# A nanobody against a CBS domain-containing protein from Halobacteriales

Target, CBS domain-containing protein: MSEQTVADAMTTPVLTLDEETPIEEAAAAMVDRRIESVLVIDEACRPQGIFTSTDALRVVADAPEEATVAAYMTEDVVTVEADESLTAVAPMMVEEDLGHLPVTGPDGQVTGMLSRTDLTGHLPDVDATPPTPHTD

Starting nanobody, numbered sequentially along the chain like the target: QVQLQESGGGLVQPGGSLRLSCAASGSTSIIRGMGWYRQVPGKERELVATIYRNGDTNFADSARGRFTISRGNAKNTVYLQMNNLKPEDTAVYYCWSLSVGYWLEQTWGQGTQVTVSS

No binding measurement stands behind what follows; the structures and the outcomes alike are computed predictions.

## 1. Leu98 and Tyr102

This design puts histidine in place of Leu98 and lysine in place of Tyr102, both in CDR3. In the baseline, Leu98 packs against the target's Cys45 and Gln109, and Tyr102 lies against its Leu15.

Model output for the pair: strongly impaired binding to the target. The baseline stays. The variant's placement is too uncertain to read new contacts from. A likely factor is polarity, since a polar ring and a charged chain replace two side chains that make largely nonpolar contacts.

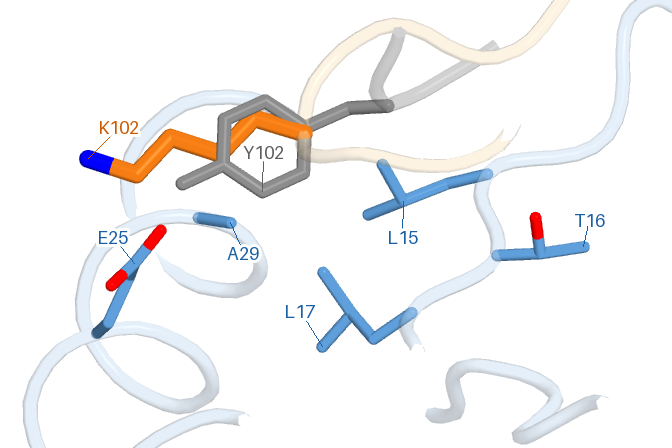
Close-up of lysine in place of Tyr102, with the old side chain gray, the new one orange and the target's residues, among them Leu15, Leu17 and Glu25, blue. Each close-up shows one of several predicted models, with close polar atoms joined by dashes; some don't hold up in repeat predictions, and the text doesn't count them.

## 2. Tyr52

Here histidine stands in place of Tyr52 in CDR2. The tyrosine packs on the target's Ala44 and Asp107 and also hydrogen-bonds to Asp107.

This substitution within the binding region of the nanobody is predicted to disfavor binding to the target by a wide margin, so the baseline is kept. No reliable pose shows what His52 touches. Histidine is aromatic but smaller than tyrosine and lacks its phenol group, so it probably cannot fill both roles.

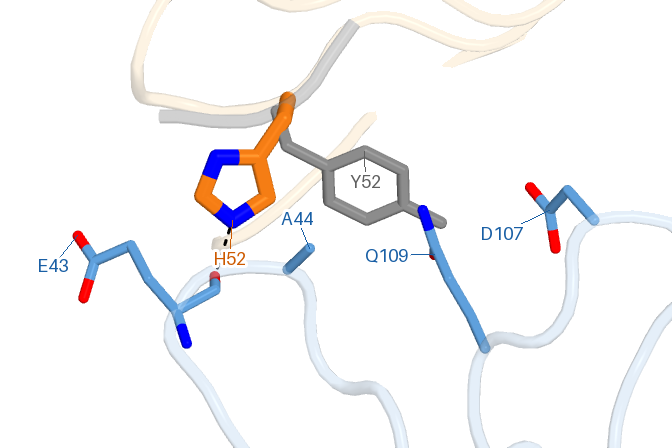
Close-up of histidine in place of Tyr52, near the target's Glu43, Ala44, Asp107 and Gln109.

## 3. Arg32, Tyr52 and Tyr102

Three substitutions come together: lysine in place of Arg32 in CDR1, and phenylalanine in place of both Tyr52 and Tyr102. Arg32 forms a salt bridge with the target's Asp18 and packs on Cys45; the two tyrosines make the contacts already described.

The model expects this combination to leave the nanobody a much weaker binder, and it is set aside. The new contacts cannot be trusted. Lysine keeps the positive charge and phenylalanine keeps the ring, so the changes are modest on paper. Loss of the Tyr52 hydroxyl, and with it the bond to Asp107, may contribute, but the trial cannot separate the three.

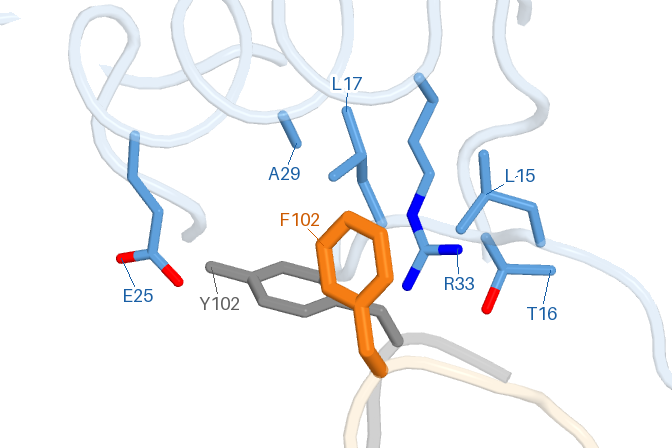
Close-up of phenylalanine in place of Tyr102, near the target's Leu15, Leu17, Glu25 and Ala29.

## 4. Tyr52, Leu98 and Leu104

This design carries arginine in place of Tyr52, tyrosine in place of Leu98 and phenylalanine in place of Leu104. Leu104, in CDR3, packs on the target's Thr16, Cys45 and Val110, while its backbone pairs with that of Val14.

Model output for the three substitutions: heavily impaired binding to the target. The baseline is unchanged, and the variant has no dependable pose. Arg52 could in principle attract Asp107, yet that is not enough to rescue the design. The larger rings at 98 and 104 may crowd a surface that leucines suit.

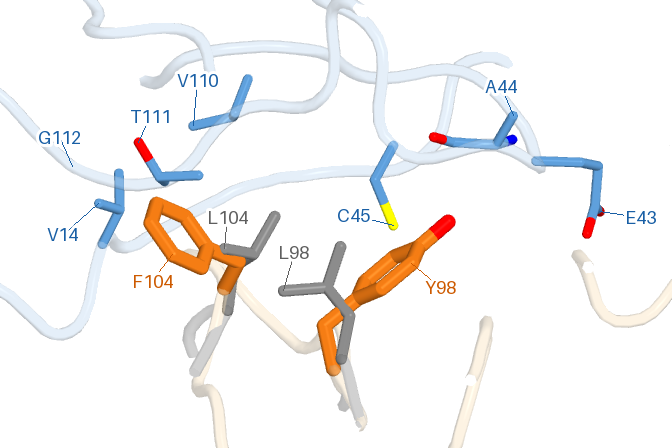
Close-up of phenylalanine in place of Leu104 and tyrosine in place of Leu98, laid onto the earlier design's pose, near the target's Val14, Cys45 and Val110.

## 5. Tyr52, Tyr102 and Trp103

Aspartate now replaces Tyr52, leucine replaces Tyr102 and phenylalanine replaces Trp103. The tryptophan, in CDR3, packs across the target's Pro13, Val14 and Leu15.

Together, these substitutions within the binding region are predicted to disfavor binding to the target severely. They are not carried forward, and their contacts remain unresolved. One plausible reason is charge: Asp52 would bring a negative group towards the target's Asp107, where tyrosine offered a hydrogen bond.

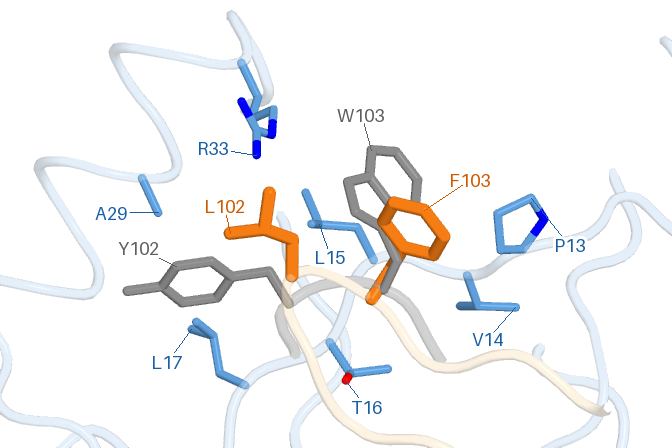
Close-up of phenylalanine in place of Trp103 and leucine in place of Tyr102, laid onto the earlier design's pose, near the target's Pro13, Val14 and Leu15.

## 6. Val100

A single substitution places glycine in place of Val100 in CDR3. The valine packs on the target's Ile41.

By the model's estimate, this leaves the nanobody a stronger binder, and the design becomes the new baseline. Gly100 itself has no steady contact with the target. The gains lie nearby: Tyr102 now makes a backbone hydrogen bond to Thr16 and another hydrogen bond to Glu25. Perhaps removing the valine's bulk lets the loop settle better, at the cost of one small nonpolar contact.

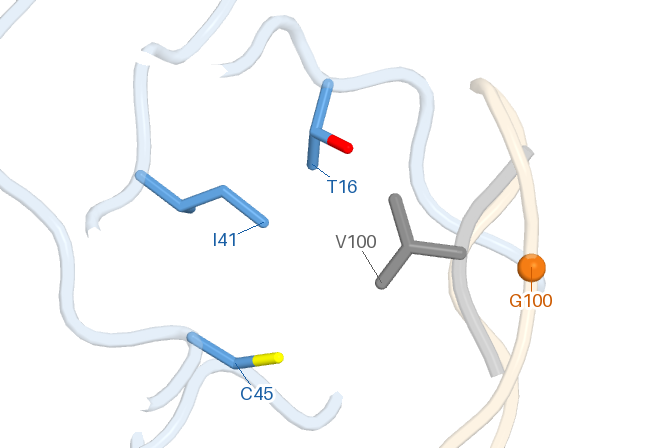
Close-up of glycine in place of Val100, near the target's Thr16, Ile41 and Cys45.

## 7. Thr50, Tyr52 and Tyr102

On the new baseline, histidine replaces Thr50 in CDR2, serine replaces Tyr52 and asparagine replaces Tyr102. Thr50 hydrogen-bonds to the target's Asp107, and Tyr52 now packs on Ala44 alone. Tyr102 packs on Leu15, Leu17 and Glu25, besides its hydrogen bonds to Thr16 and Glu25.

Model output for this trio: binding to the target impaired by a large margin. The baseline holds, and no trustworthy pose emerges. Serine and asparagine are small and polar, so they probably cannot replace the surface of two tyrosines.

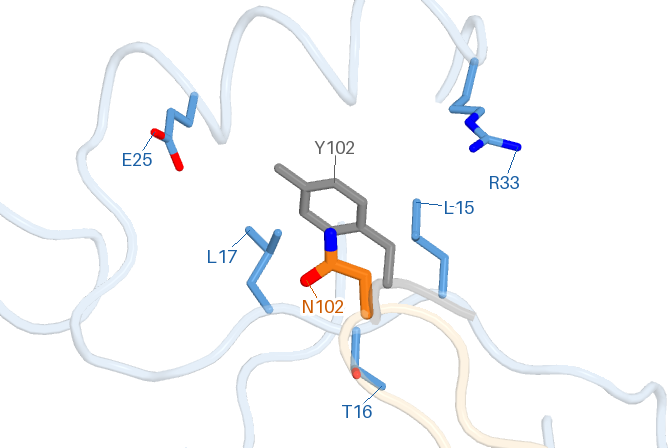
Close-up of asparagine in place of Tyr102, near the target's Leu15, Thr16, Leu17 and Glu25.

## 8. Arg32, Thr50 and Tyr52

Here threonine replaces Arg32, proline replaces Thr50 and arginine replaces Tyr52. At stake are the salt bridge to the target's Asp18, the hydrogen bond to Asp107 and the packing on Ala44.

The model predicts that the combination, within the binding region, strongly disfavors binding to the target; it is dropped. The new side chains cannot be placed with confidence. Threonine is uncharged and cannot keep the salt bridge to Asp18, which is likely part of the cost.

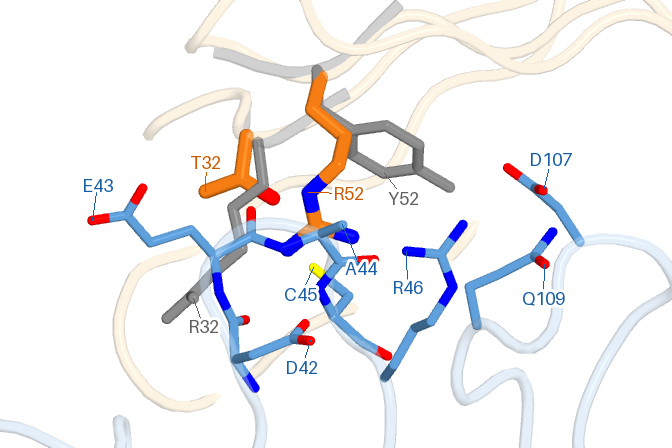
Close-up of arginine in place of Tyr52 and threonine in place of Arg32, laid onto the earlier design's pose, near the target's Ala44, Arg46 and Asp107.

## 9. Leu98

Phenylalanine alone takes the place of Leu98, which still packs on the target's Cys45 and Gln109.

This substitution is expected to leave the nanobody a far weaker binder, and the baseline stands. Its pose is not clear enough to list contacts. Both residues are nonpolar, so the likelier problem is size: the ring may be too bulky here.

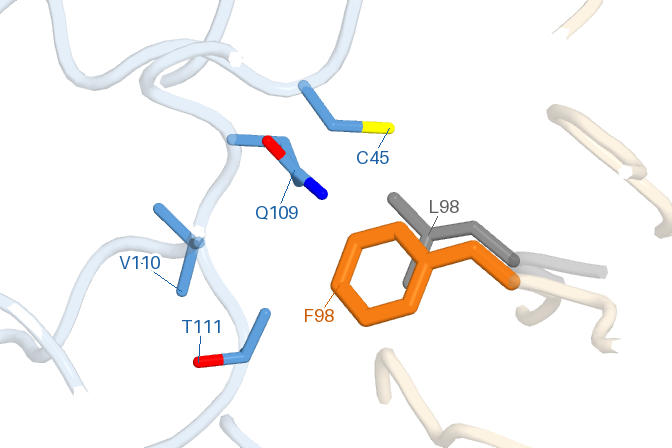
Close-up of phenylalanine in place of Leu98, near the target's Cys45, Gln109, Val110 and Thr111.

## 10. Tyr52 and Gln106

Histidine replaces both Tyr52 and Gln106, the latter in CDR3. Tyr52 packs on the target's Ala44, and Gln106 packs on Thr111.

Model output for the two histidines: greatly impaired binding to the target. Neither is kept, and neither has a dependable position. Histidine at 52 again offers less aromatic surface than tyrosine, a probable handicap, though the share due to His106 is unknown.

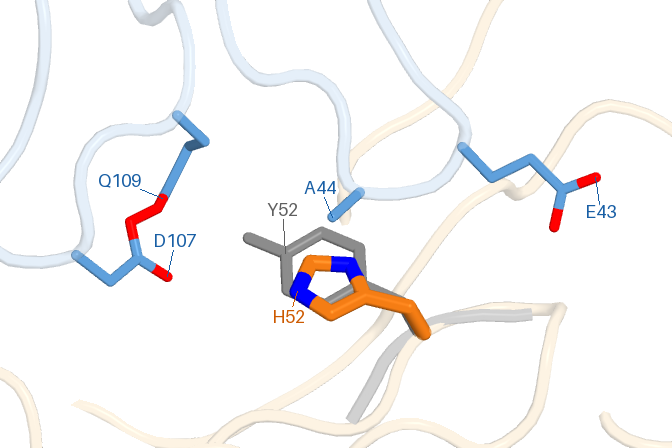
Close-up of histidine in place of Tyr52, near the target's Glu43, Ala44, Asp107 and Gln109.

## 11. Asp56 and Gly101

Glutamate replaces Asp56 in CDR2, and aspartate replaces Gly101 in CDR3. In the current baseline Asp56 holds no steady contact with the target, and Gly101 only grazes Thr16.

Within the binding region, this pair is predicted to favor binding to the target, and it becomes the baseline. Glu56 forms a salt bridge with the target's Arg46, while Asp101 touches nothing steadily. Leu104 gains packing on Ile41 and loses it on Val110. Glutamate's longer acidic chain probably helps it reach the arginine, but the trial does not isolate its effect from that of Asp101.

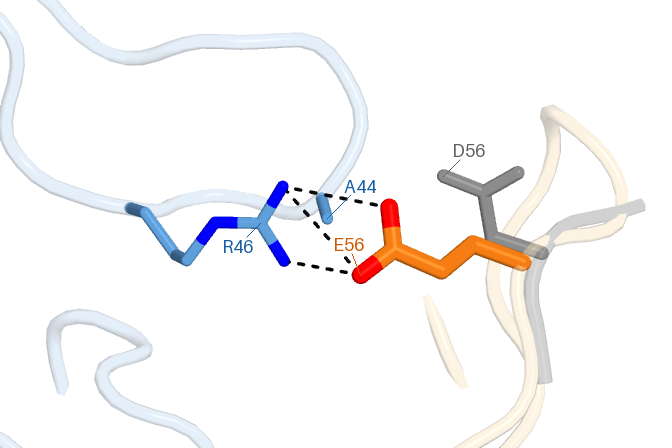
Close-up of glutamate in place of Asp56, near the target's Ala44 and Arg46.

## 12. Ile30

Serine takes the place of Ile30 in CDR1, a residue without steady contact with the target.

The model rates the result an equally good binder, so the baseline is left as it was. Ser30 makes no steady contact either, which fits the lack of effect.

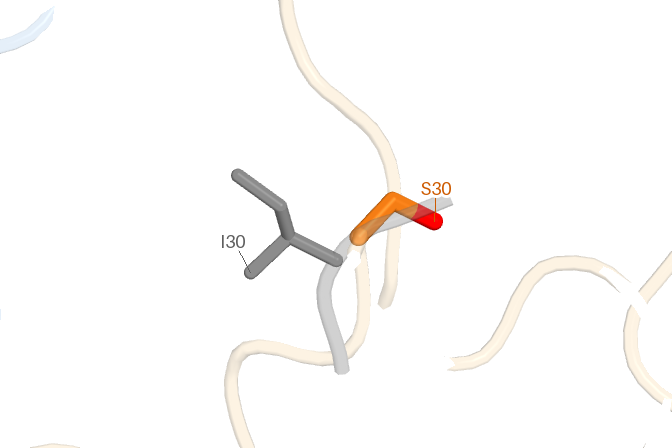
Close-up of serine in place of Ile30, where no target residue is close enough to be drawn.

## 13. Ser29, Leu98 and Gln106

This design combines aspartate in place of Ser29 in CDR1, isoleucine in place of Leu98 and glutamate in place of Gln106. Ser29 has no steady target contact; Leu98 packs on Cys45 and Gln109, and Gln106 on Thr111.

Model output for the trio: improved binding to the target. It becomes the baseline. Ile98 keeps both of leucine's contacts, and Glu106 adds hydrogen bonds to the target's Gln109 and Thr111. Asp29 remains without contact. Elsewhere, Asn54 gains a hydrogen bond to Glu43 and Leu104 regains Val110, though the binder's Glu44 now sits near the like-charged Asp83. The new polar contacts of Glu106 may help, but no single substitution can claim the gain.

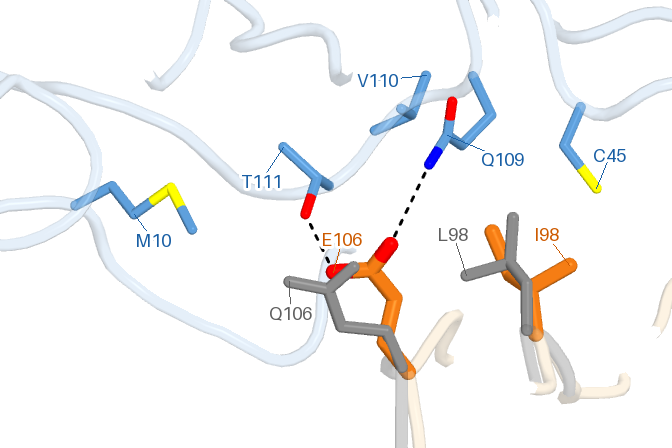
Close-up of isoleucine in place of Leu98 and glutamate in place of Gln106, near the target's Cys45, Gln109 and Thr111.

## 14. Arg32, Asn54 and Asn58

Serine replaces Arg32, methionine replaces Asn54 and phenylalanine replaces Asn58, the last two in CDR2. Arg32 keeps its salt bridge to the target's Asp18, Asn54 bonds to and packs on Glu43, and Asn58 does the same with Asp107.

These substitutions within the binding region are predicted to disfavor binding to the target by a large margin, and the baseline remains. Ser32 merely grazes Glu43 and Cys45. Met54 and Phe58 still pack on their acidic partners but no longer hydrogen-bond to them. Losing a charge pair and two polar contacts is a reasonable, though shared, explanation.

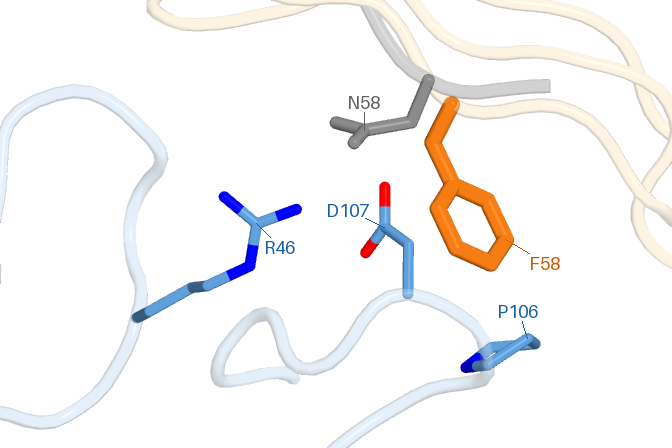
Close-up of phenylalanine in place of Asn58, near the target's Arg46, Pro106 and Asp107.

## 15. Asn58, Trp96 and Tyr102

Histidine replaces Asn58, serine replaces Trp96 in CDR3 and methionine replaces Tyr102. The tryptophan packs on the target's Gln109; Tyr102 packs on Leu17 and hydrogen-bonds to Thr16 and Glu25.

The trio is predicted to leave the nanobody a weaker binder, and it is not adopted. His58 retains its contacts with Asp107, but Ser96 loses Gln109. Met102 keeps the backbone bonds to Thr16 and packs on Leu15, Ala29 and Arg33, yet gives up the bond to Glu25. Methionine's nonpolar side chain cannot replace that bond, a likely part of the loss.

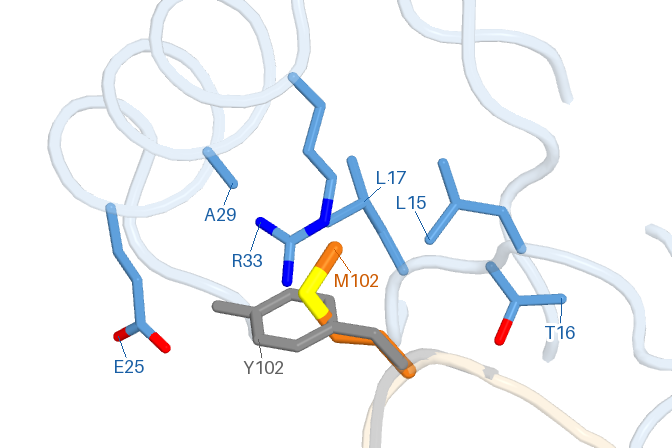
Close-up of methionine in place of Tyr102, near the target's Leu15, Glu25, Ala29 and Arg33.

## 16. Tyr52

Phenylalanine alone replaces Tyr52, which in this baseline packs on the target's Ala44 and Asp107 and hydrogen-bonds to Asp107.

Model output for this substitution: impaired binding to the target. The baseline stays. Phe52 still packs on Ala44 but loses Asp107 entirely, and Thr50 no longer packs on that aspartate. The missing hydroxyl is the probable cause, since the aromatic ring is preserved.

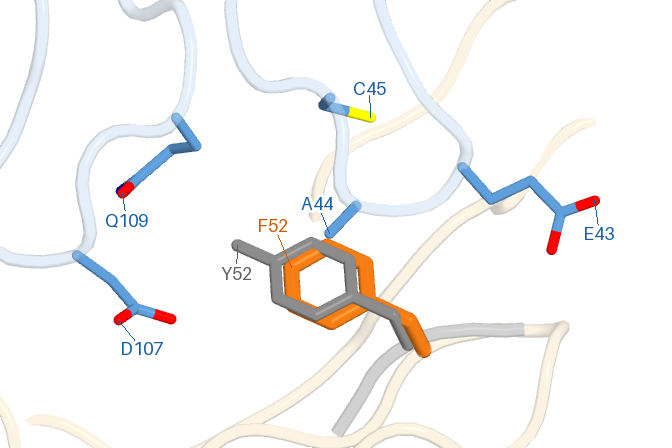
Close-up of phenylalanine in place of Tyr52, near the target's Ala44, Asp107 and Gln109.

## The final design

The best design overall is the one from trial 13, carrying all the substitutions adopted along the way. It is predicted to bind far better than the starting nanobody.

Final nanobody: QVQLQESGGGLVQPGGSLRLSCAASGSTDIIRGMGWYRQVPGKERELVATIYRNGETNFADSARGRFTISRGNAKNTVYLQMNNLKPEDTAVYYCWSISGDYWLEETWGQGTQVTVSS

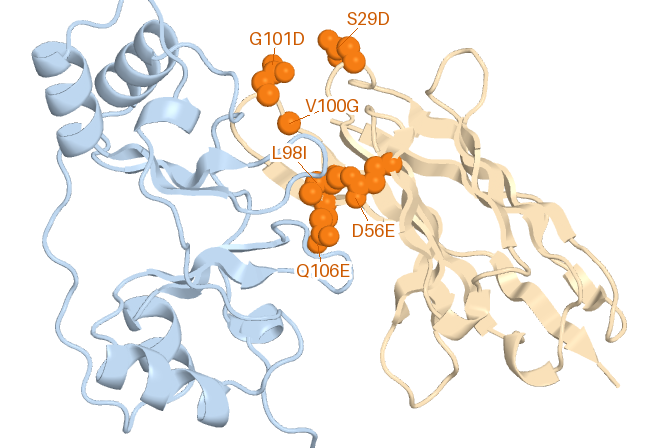
The whole final complex, with the target pale blue, the binder pale orange and the side chains that differ from the start shown as orange spheres.

## What this target wants from a binder

The predictions favor a tyrosine at position 52, where the ring meets the target's Ala44 and the hydroxyl suits Asp107. Histidine and phenylalanine each fare worse there alone, and arginine, aspartate and serine appear only in losing combinations. Position 98 favors a compact nonpolar side chain against Cys45 and Gln109: leucine and isoleucine are both compatible with good designs, while phenylalanine alone is heavily penalized. Glycine at 100 is favored on its own evidence.

Other lessons are less certain because edits came together. Tyr102 seems worth keeping for its contacts with Leu17 and Glu25, and Arg32 for its salt bridge to Asp18; every design that replaces either is predicted to be worse. Trp103 and Leu104 supply nonpolar contact along the Pro13 to Thr16 stretch, though each was altered only once, in company. Glutamates at 56 and 106 accompany predicted gains, meeting Arg46 and the polar pair Gln109 and Thr111.

The things to avoid are negative charge facing Asp107, bulky rings at 98 and the loss of polar partners for the target's acidic residues. Position 30, away from the contacts, appears free to vary between isoleucine and serine.